# Fitting a minibinder to the edge of LptA

Our starting design was a 67-residue minibinder, modelled lying along a strand of the lipopolysaccharide export system protein LptA from a Betaproteobacteria bacterium. Nothing here was measured: every structure and every outcome is a computed prediction.

The target: MMAKLLRVVFWGSLSISLWLASGLANAEKADKNKPIHIESDALRFDDREQVSVFTGNVVLTKGTIVIRAAEITVREDSKGNQFGVAKAAPGKLAFFRQKREGVDEFIEGEGEVIEYNGEQDWVRFSRQAIMRRLRGAQLADEAIGAVIQYDNTTDVFTVDGGASQGKAQPGGRGRVRVMLTPKQDTKASSEATPARPVPTPLVVTPALKERP

The starting binder: MKEYKIKGKIEANFGNYKNKKSRKKYLESLLAIADNAEDIEFEVDGKKVSKEEFKEKLEEKIKKLDE

The predicted pose of the binder on its target:
Amino acid sequence: MMAKLLRVVFWGSLSISLWLASGLANAEKADKNKPIHIESDALRFDDREQVSVFTGNVVLTKGTIVIRAAEITVREDSKGNQFGVAKAAPGKLAFFRQKREGVDEFIEGEGEVIEYNGEQDWVRFSRQAIMRRLRGAQLADEAIGAVIQYDNTTDVFTVDGGASQGKAQPGGRGRVRVMLTPKQDTKASSEATPARPVPTPLVVTPALKERP
Amino acid sequence: MKEYKIKGKIEANFGNYKNKKSRKKYLESLLAIADNAEDIEFEVDGKKVSKEEFKEKLEEKIKKLDE
């Protein structure tokens, strides 16, 4: 067992080395801790609501996360958790994409509204919701419904057809459509068994939550 | 580490204070965005202002949060 490095004198040095190696292998899994970058035509800060509203061809990136919408509203709570709501232009859908950590897979989603909860680490697609899982360039899974929520911590998504909302779609009747591709076959000898990523919380520079 | 690229307009609509910590952090972020903006139209409460006026207003609001 090697424990050192550290001359720096504490076991943390070994842990730090392990964190760095894991961090490189799990960089995409740490999207939650990456800075937000937003490009838009306009920004409006609303002091009363403590939100920032970006409008006009809005593109938000956060690590591997990309959101495209006509309007994105971003807020942050007193603990530094970030929340976002993306709204499509009328007649269009907002778009979400994120790379899954440790594998060559992407999650894509569309909806009239896309909600991101940075505290609980999930994304929700509402109204004409579509979600896709891509393996490389190939569509592997697809879900269509009124509401789809994807949980980043469990990699599970749920789909709701919307019948309970009282606004039954004409042919929908609360229907959900799902296509799933069996997983085992993709690795049937052509790929090594992927190592399970070790999710490690990274040191984040929290958005300042100090008190005055 | 917030990096925003705003191409045409930045506006601020000021109101009552609610959460002082969260508000101060937002105002400081907006100040940094404004400081780095070039050739951008600025508005405060619906009125067109200069970049310097916009920053001065933000600094005033931030200062009041420390009082």

The binder's opening loop and first strand ran beside the target from Ile36 to Asp47, held by backbone hydrogen bonds, much as neighbouring strands pair in a sheet. Binder Tyr4 and Ile6 leaned on the target's Phe54, while Ala12, Tyr26, Leu27 and Leu30 gathered around its Phe45. From the binder's first helix, Arg23 and Lys25 formed salt bridges with the target's Asp47 and Glu76, respectively.

A script chose the substitutions, making each mutant from the best design so far, against which it was then compared.

## 1. K9E

K9E made predicted binding weaker. Binder Lys9, in the first strand, had paired its backbone with the target's Asp41 and Leu43. Glutamate can make the same backbone bonds, but it brings negative charge near Asp41, so repulsion is a plausible cause. The mutant could not be placed reliably, and we kept lysine.

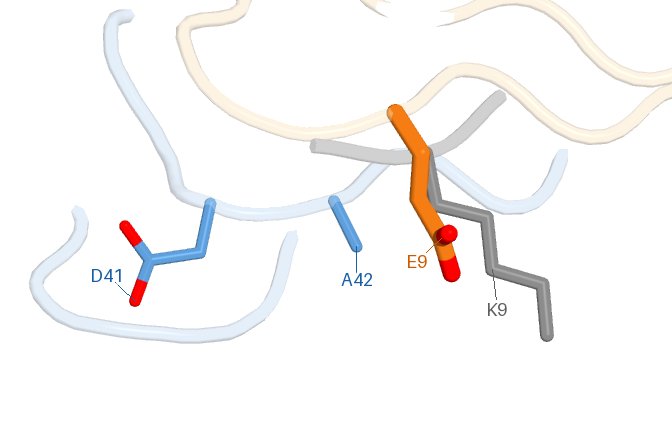
K9E beside target Asp41 and Ala42, with the old side chain gray, the new one orange and target residues blue. Here and below, any dashes link polar atoms that lie close in one sampled model; some don't hold up in repeat predictions, and the text doesn't count them.

## 2. F14E

The F14E change seemed to hurt predicted binding. Binder Phe14, in the loop after the strand, had rested against the target's Asp47. Trading a broad ring for a carboxylate beside another carboxylate may have been unfavorable, though no trustworthy pose emerged to show it. Phenylalanine stayed.

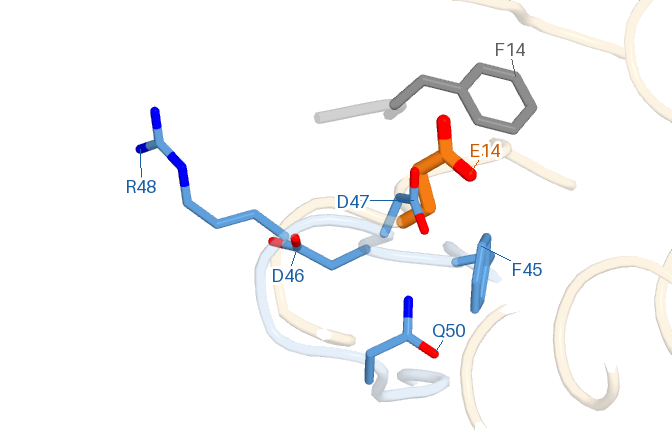
F14E, laid onto the earlier design's pose, near target Phe45, Asp46, Asp47, Arg48 and Gln50.

## 3. Y4D and K7N

For binding to the target, Y4D with K7N was predicted to be detrimental. In the binder's opening loop, Tyr4 had covered the target's Ile38 and Phe54, while Lys7 had a salt bridge to target Glu39 and a backbone bond to target Ser40. Aspartate suits a greasy patch poorly, and asparagine has no charge to offer. Either could have been responsible, and the mutant's position was uncertain. We kept neither.

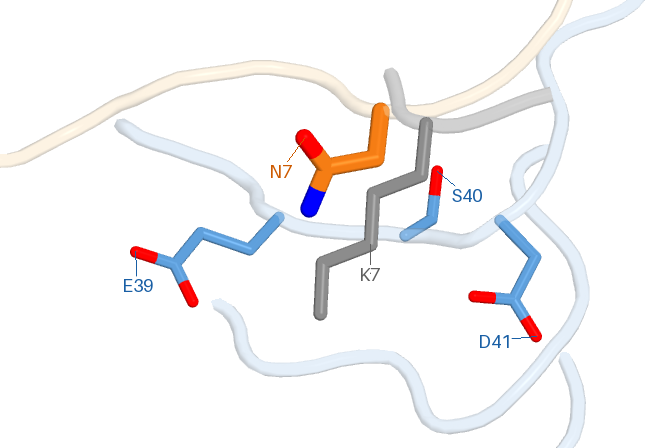
K7N beside target Glu39, Ser40 and Asp41.

## 4. I6L

I6L made little difference to predicted binding. Binder Ile6, in that same loop, had nestled against the target's Ala42, Leu43 and Phe54. The mutant sat differently, with Leu6 both touching target Leu43 and bonding to its backbone. A similarly sized hydrophobic residue was apparently tolerated, but with no gain, isoleucine remained.

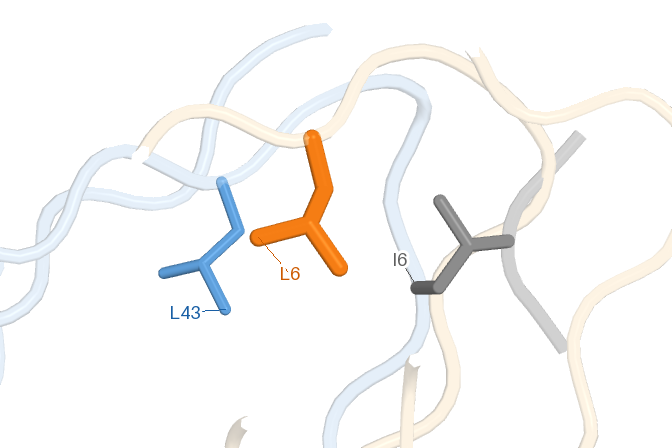
I6L near target Leu43, with the old binder laid onto the new pose.

## 5. E11L and K25V

Together, E11L and K25V seemed to hurt binding in the prediction. Binder Glu11 had paired its backbone with the target's Leu43 and Phe45 and lain against its Arg44; binder Lys25 had reached from the helix to target Glu76. Both substitutions removed a charge near an opposite one, which may explain the decline, but we had no dependable pose and could not separate them. Both were dropped.

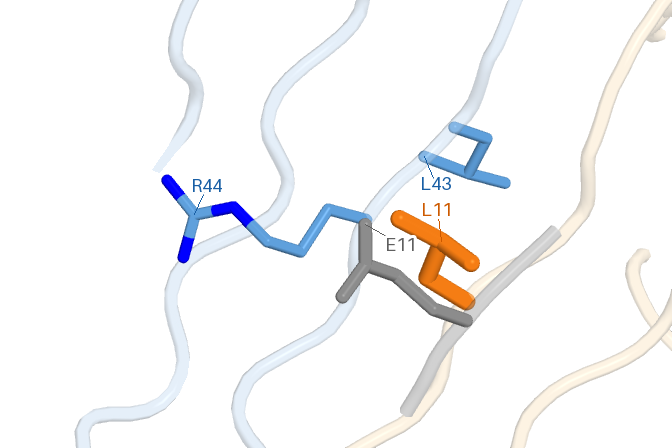
E11L beside target Leu43 and Arg44.

## 6. F14H

For modelled binding, F14H was detrimental. Histidine kept a ring where binder Phe14 had met the target's Asp47, but a smaller, more polar one, and the mutant's placement was unclear. Since glutamate had also fared worse, phenylalanine's nonpolar bulk may matter here beyond any question of charge. We left it in place.

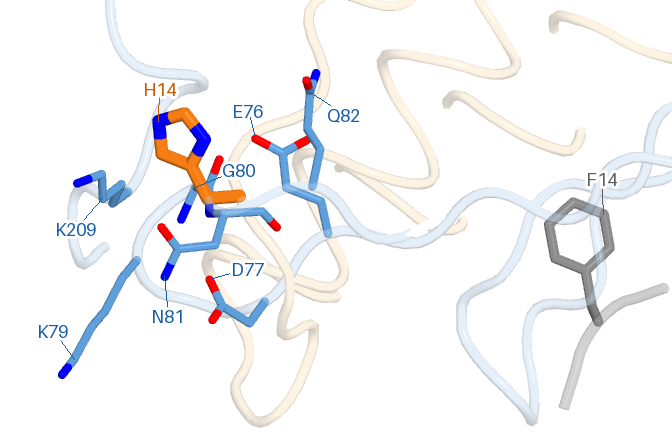
F14H, laid onto the earlier design's pose, with target residues including Glu76, Asp77, Lys79 and Gln82.

## 7. E3S and K21R

E3S with K21R left predicted binding about the same. Binder Glu3 had made backbone bonds to the target's Ile36 and Ile38, and had also touched and hydrogen-bonded to its His37. Binder Lys21, in the helix, had no lasting contact. Serine can preserve backbone bonds and arginine preserves charge, which might explain the tolerance, though the pose was too doubtful to tell. Neither was carried forward.

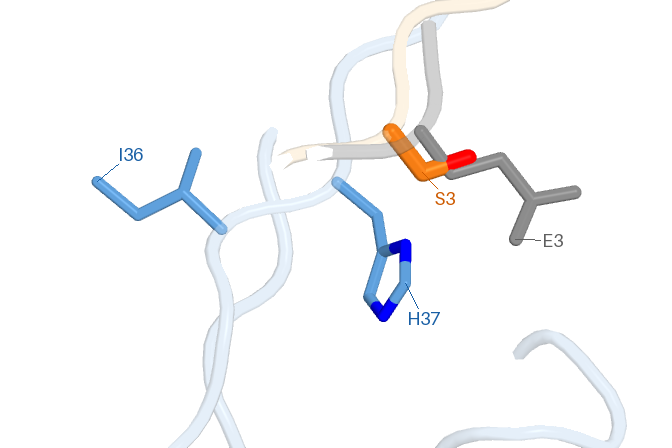
E3S beside target Ile36 and His37.

## 8. A12V

The A12V change seemed to help predicted binding. This position on the binder's strand lay against the target's Phe45 both before and after. Valine favors strands and offers a ring more hydrophobic surface than alanine does, so it probably fitted more snugly. The gain came even though binder Glu3 lost its backbone bond to target Ile36 and binder Phe14 came off target Asp47. This became the best design so far.

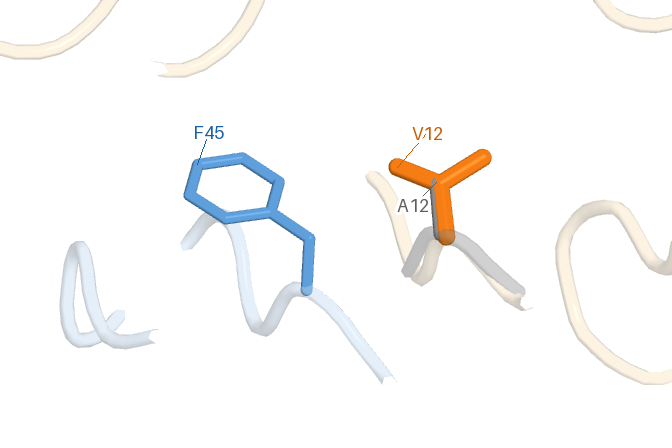
A12V beside target Phe45.

## 9. Y4L and E11V

For binding to the target, Y4L with E11V was predicted to be strongly detrimental. Leucine replaced the binder's aromatic ring over target Ile38 and Phe54, and valine replaced its acid beside target Arg44. Poorer coverage or lost charge complementarity could each have contributed, but no reliable arrangement was found. We discarded both.

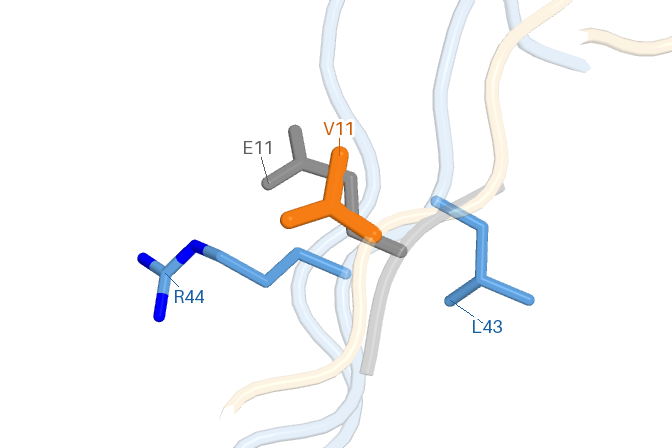
E11V, laid onto the earlier design's pose, beside target Leu43 and Arg44.

## 10. V12A and R23A

V12A with R23A made predicted binding much weaker. The first undid the valine against target Phe45; the second removed the binder arginine that had lain against target Asp47 and formed a salt bridge with it. The mutant had no convincing pose. Because this drop was larger than the earlier gain from valine alone, the arginine probably mattered too. Both Val12 and Arg23 stayed.

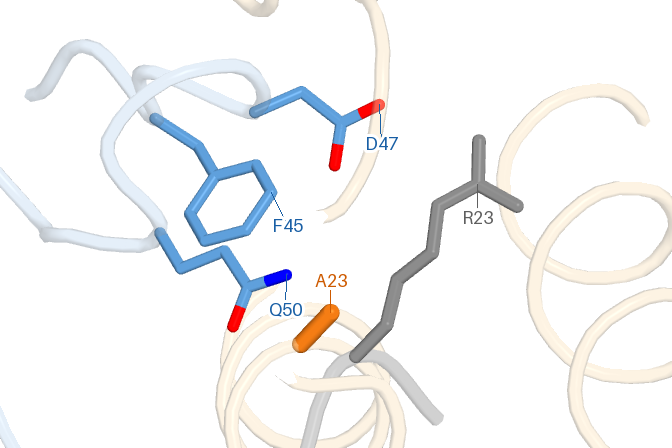
R23A near target Phe45, Asp47 and Gln50.

## 11. Y4L and V12F

Combining Y4L and V12F seemed to hurt predicted binding badly. The binder again gave up its tyrosine over target Ile38 and Phe54, and phenylalanine may have been too bulky where valine had met target Phe45. The pose was unresolved. Every mutant lacking binder Tyr4 had fared worse, but each carried another substitution, so the blame remained uncertain. We kept neither change.

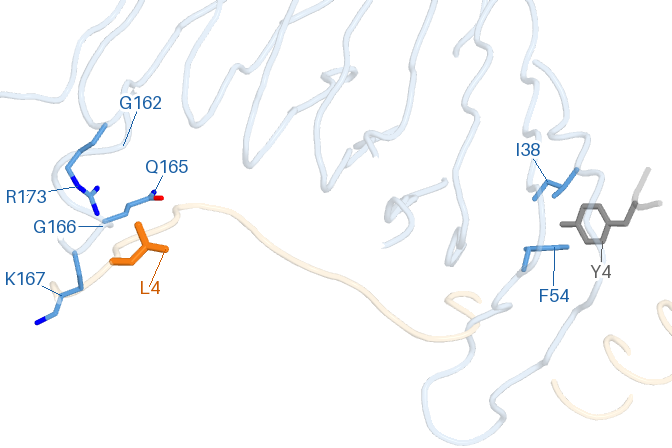
Y4L, laid onto the earlier design's pose, with target residues including Ile38 and Phe54.

## 12. M1E and S22L

For binding to the target, M1E with S22L was predicted to be highly beneficial. At the binder's tip, neither Met1 nor Glu1 held a steady contact. In its helix, Ser22 had grazed the target's Gln50 and Glu76, and Leu22 brushed Asp77 as well. Leucine offers more surface and favors a helix, but these faint contacts hardly explain so large a gain, and neither substitution was tested alone. Both entered the best design so far.

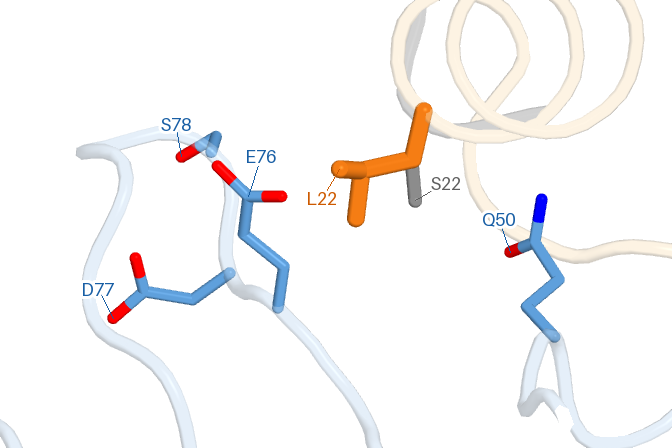
S22L near target Gln50, Glu76, Asp77 and Ser78, with the old binder laid onto the new pose.

## 13. Y26N

Y26N made predicted binding stronger. In the binder's helix, Tyr26 had pressed against the target's Phe45 and Gln50 and hydrogen-bonded to the backbone of its Gln50 and Glu76. Asn26 still touched Phe45 and made a hydrogen bond to Gln50. Meanwhile, binder Arg23 settled against target Gln50, and binder Ile33 against target Leu43. The smaller polar side chain may have let the helix seat better. We carried it forward.

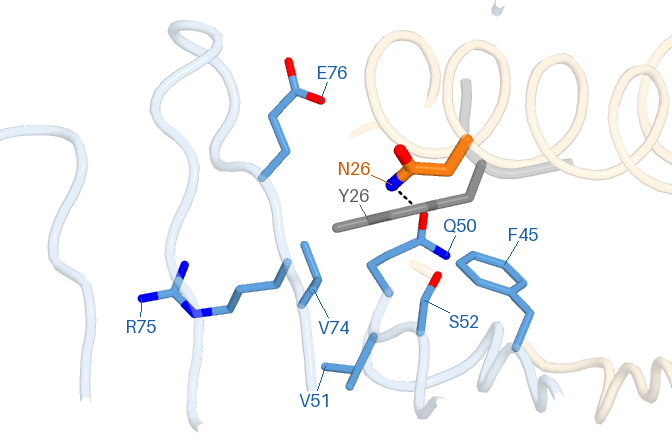
Y26N among target residues including Phe45, Gln50 and Glu76.

## 14. N16S

The N16S change seemed to do essentially nothing for predicted binding. Either residue in this binder loop only skimmed the target's Asp47 and Arg48, so exchanging small polar side chains probably mattered little. Binder Ile10 gained contact with target Leu43 without evident benefit, and asparagine stayed.

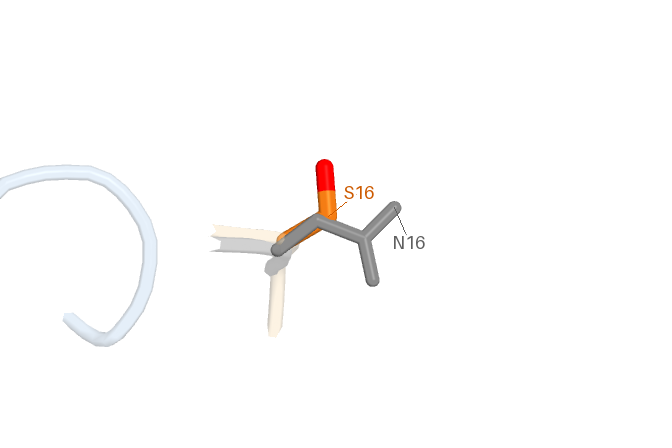
N16S, with no target residue close enough to be drawn.

## 15. N19D

For modelled binding, N19D was neutral. This binder loop position scarcely reached the target's Ser78 before or after, perhaps leaving the new charge facing water. Binder Tyr4 picked up contact with target Ile36, but we did not adopt the mutant.

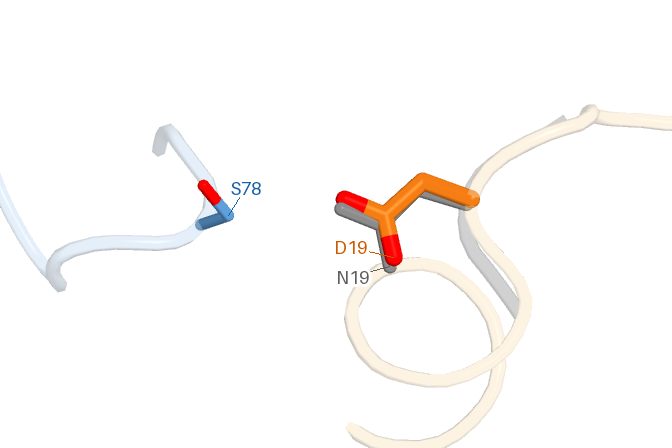
N19D near target Ser78.

## The overall best design

The best design came from mutant 13 and carried M1E, A12V, S22L and Y26N. Its predicted binding was far better than the start's, and its interface was modelled with confidence.

Its sequence: EKEYKIKGKIEVNFGNYKNKKLRKKNLESLLAIADNAEDIEFEVDGKKVSKEEFKEKLEEKIKKLDE

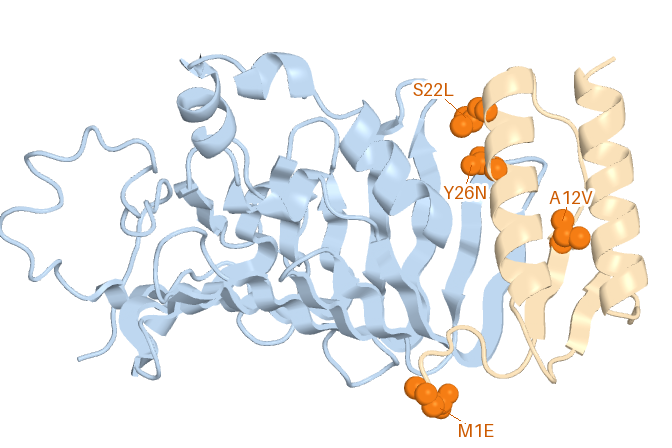
The final complex, with the target pale blue, the binder pale orange and side chains that differ from the start as orange spheres.

## What this target wants

The predictions favored a backbone, binder residues 5 to 15, paired along the target from Ser40 to Asp47. They supported that pairing with hydrophobic side chains: binder Ile6 against target Ala42, Leu43 and Phe54, binder Ile33 against Leu43, and binder Leu27 and Leu30 against Phe45. Valine was preferred to alanine at binder position 12, although it showed no steady target contact in the final model.

Around this core, the favored design matched charges, with binder Arg23 at target Asp47, binder Lys25 at target Glu76 and binder Glu11 beside target Arg44. It used a small polar residue, Asn26, to bond to target Gln50, and rested Leu22 on target Asp77, though that leucine's own contribution was never isolated.

The predictions argued against glutamate at binder position 9 and against glutamate or histidine in place of Phe14. More tentatively, since these changes came in pairs, they discouraged replacing binder Tyr4, putting a bulky ring at position 12, or stripping the charges from positions 7, 11, 23 and 25.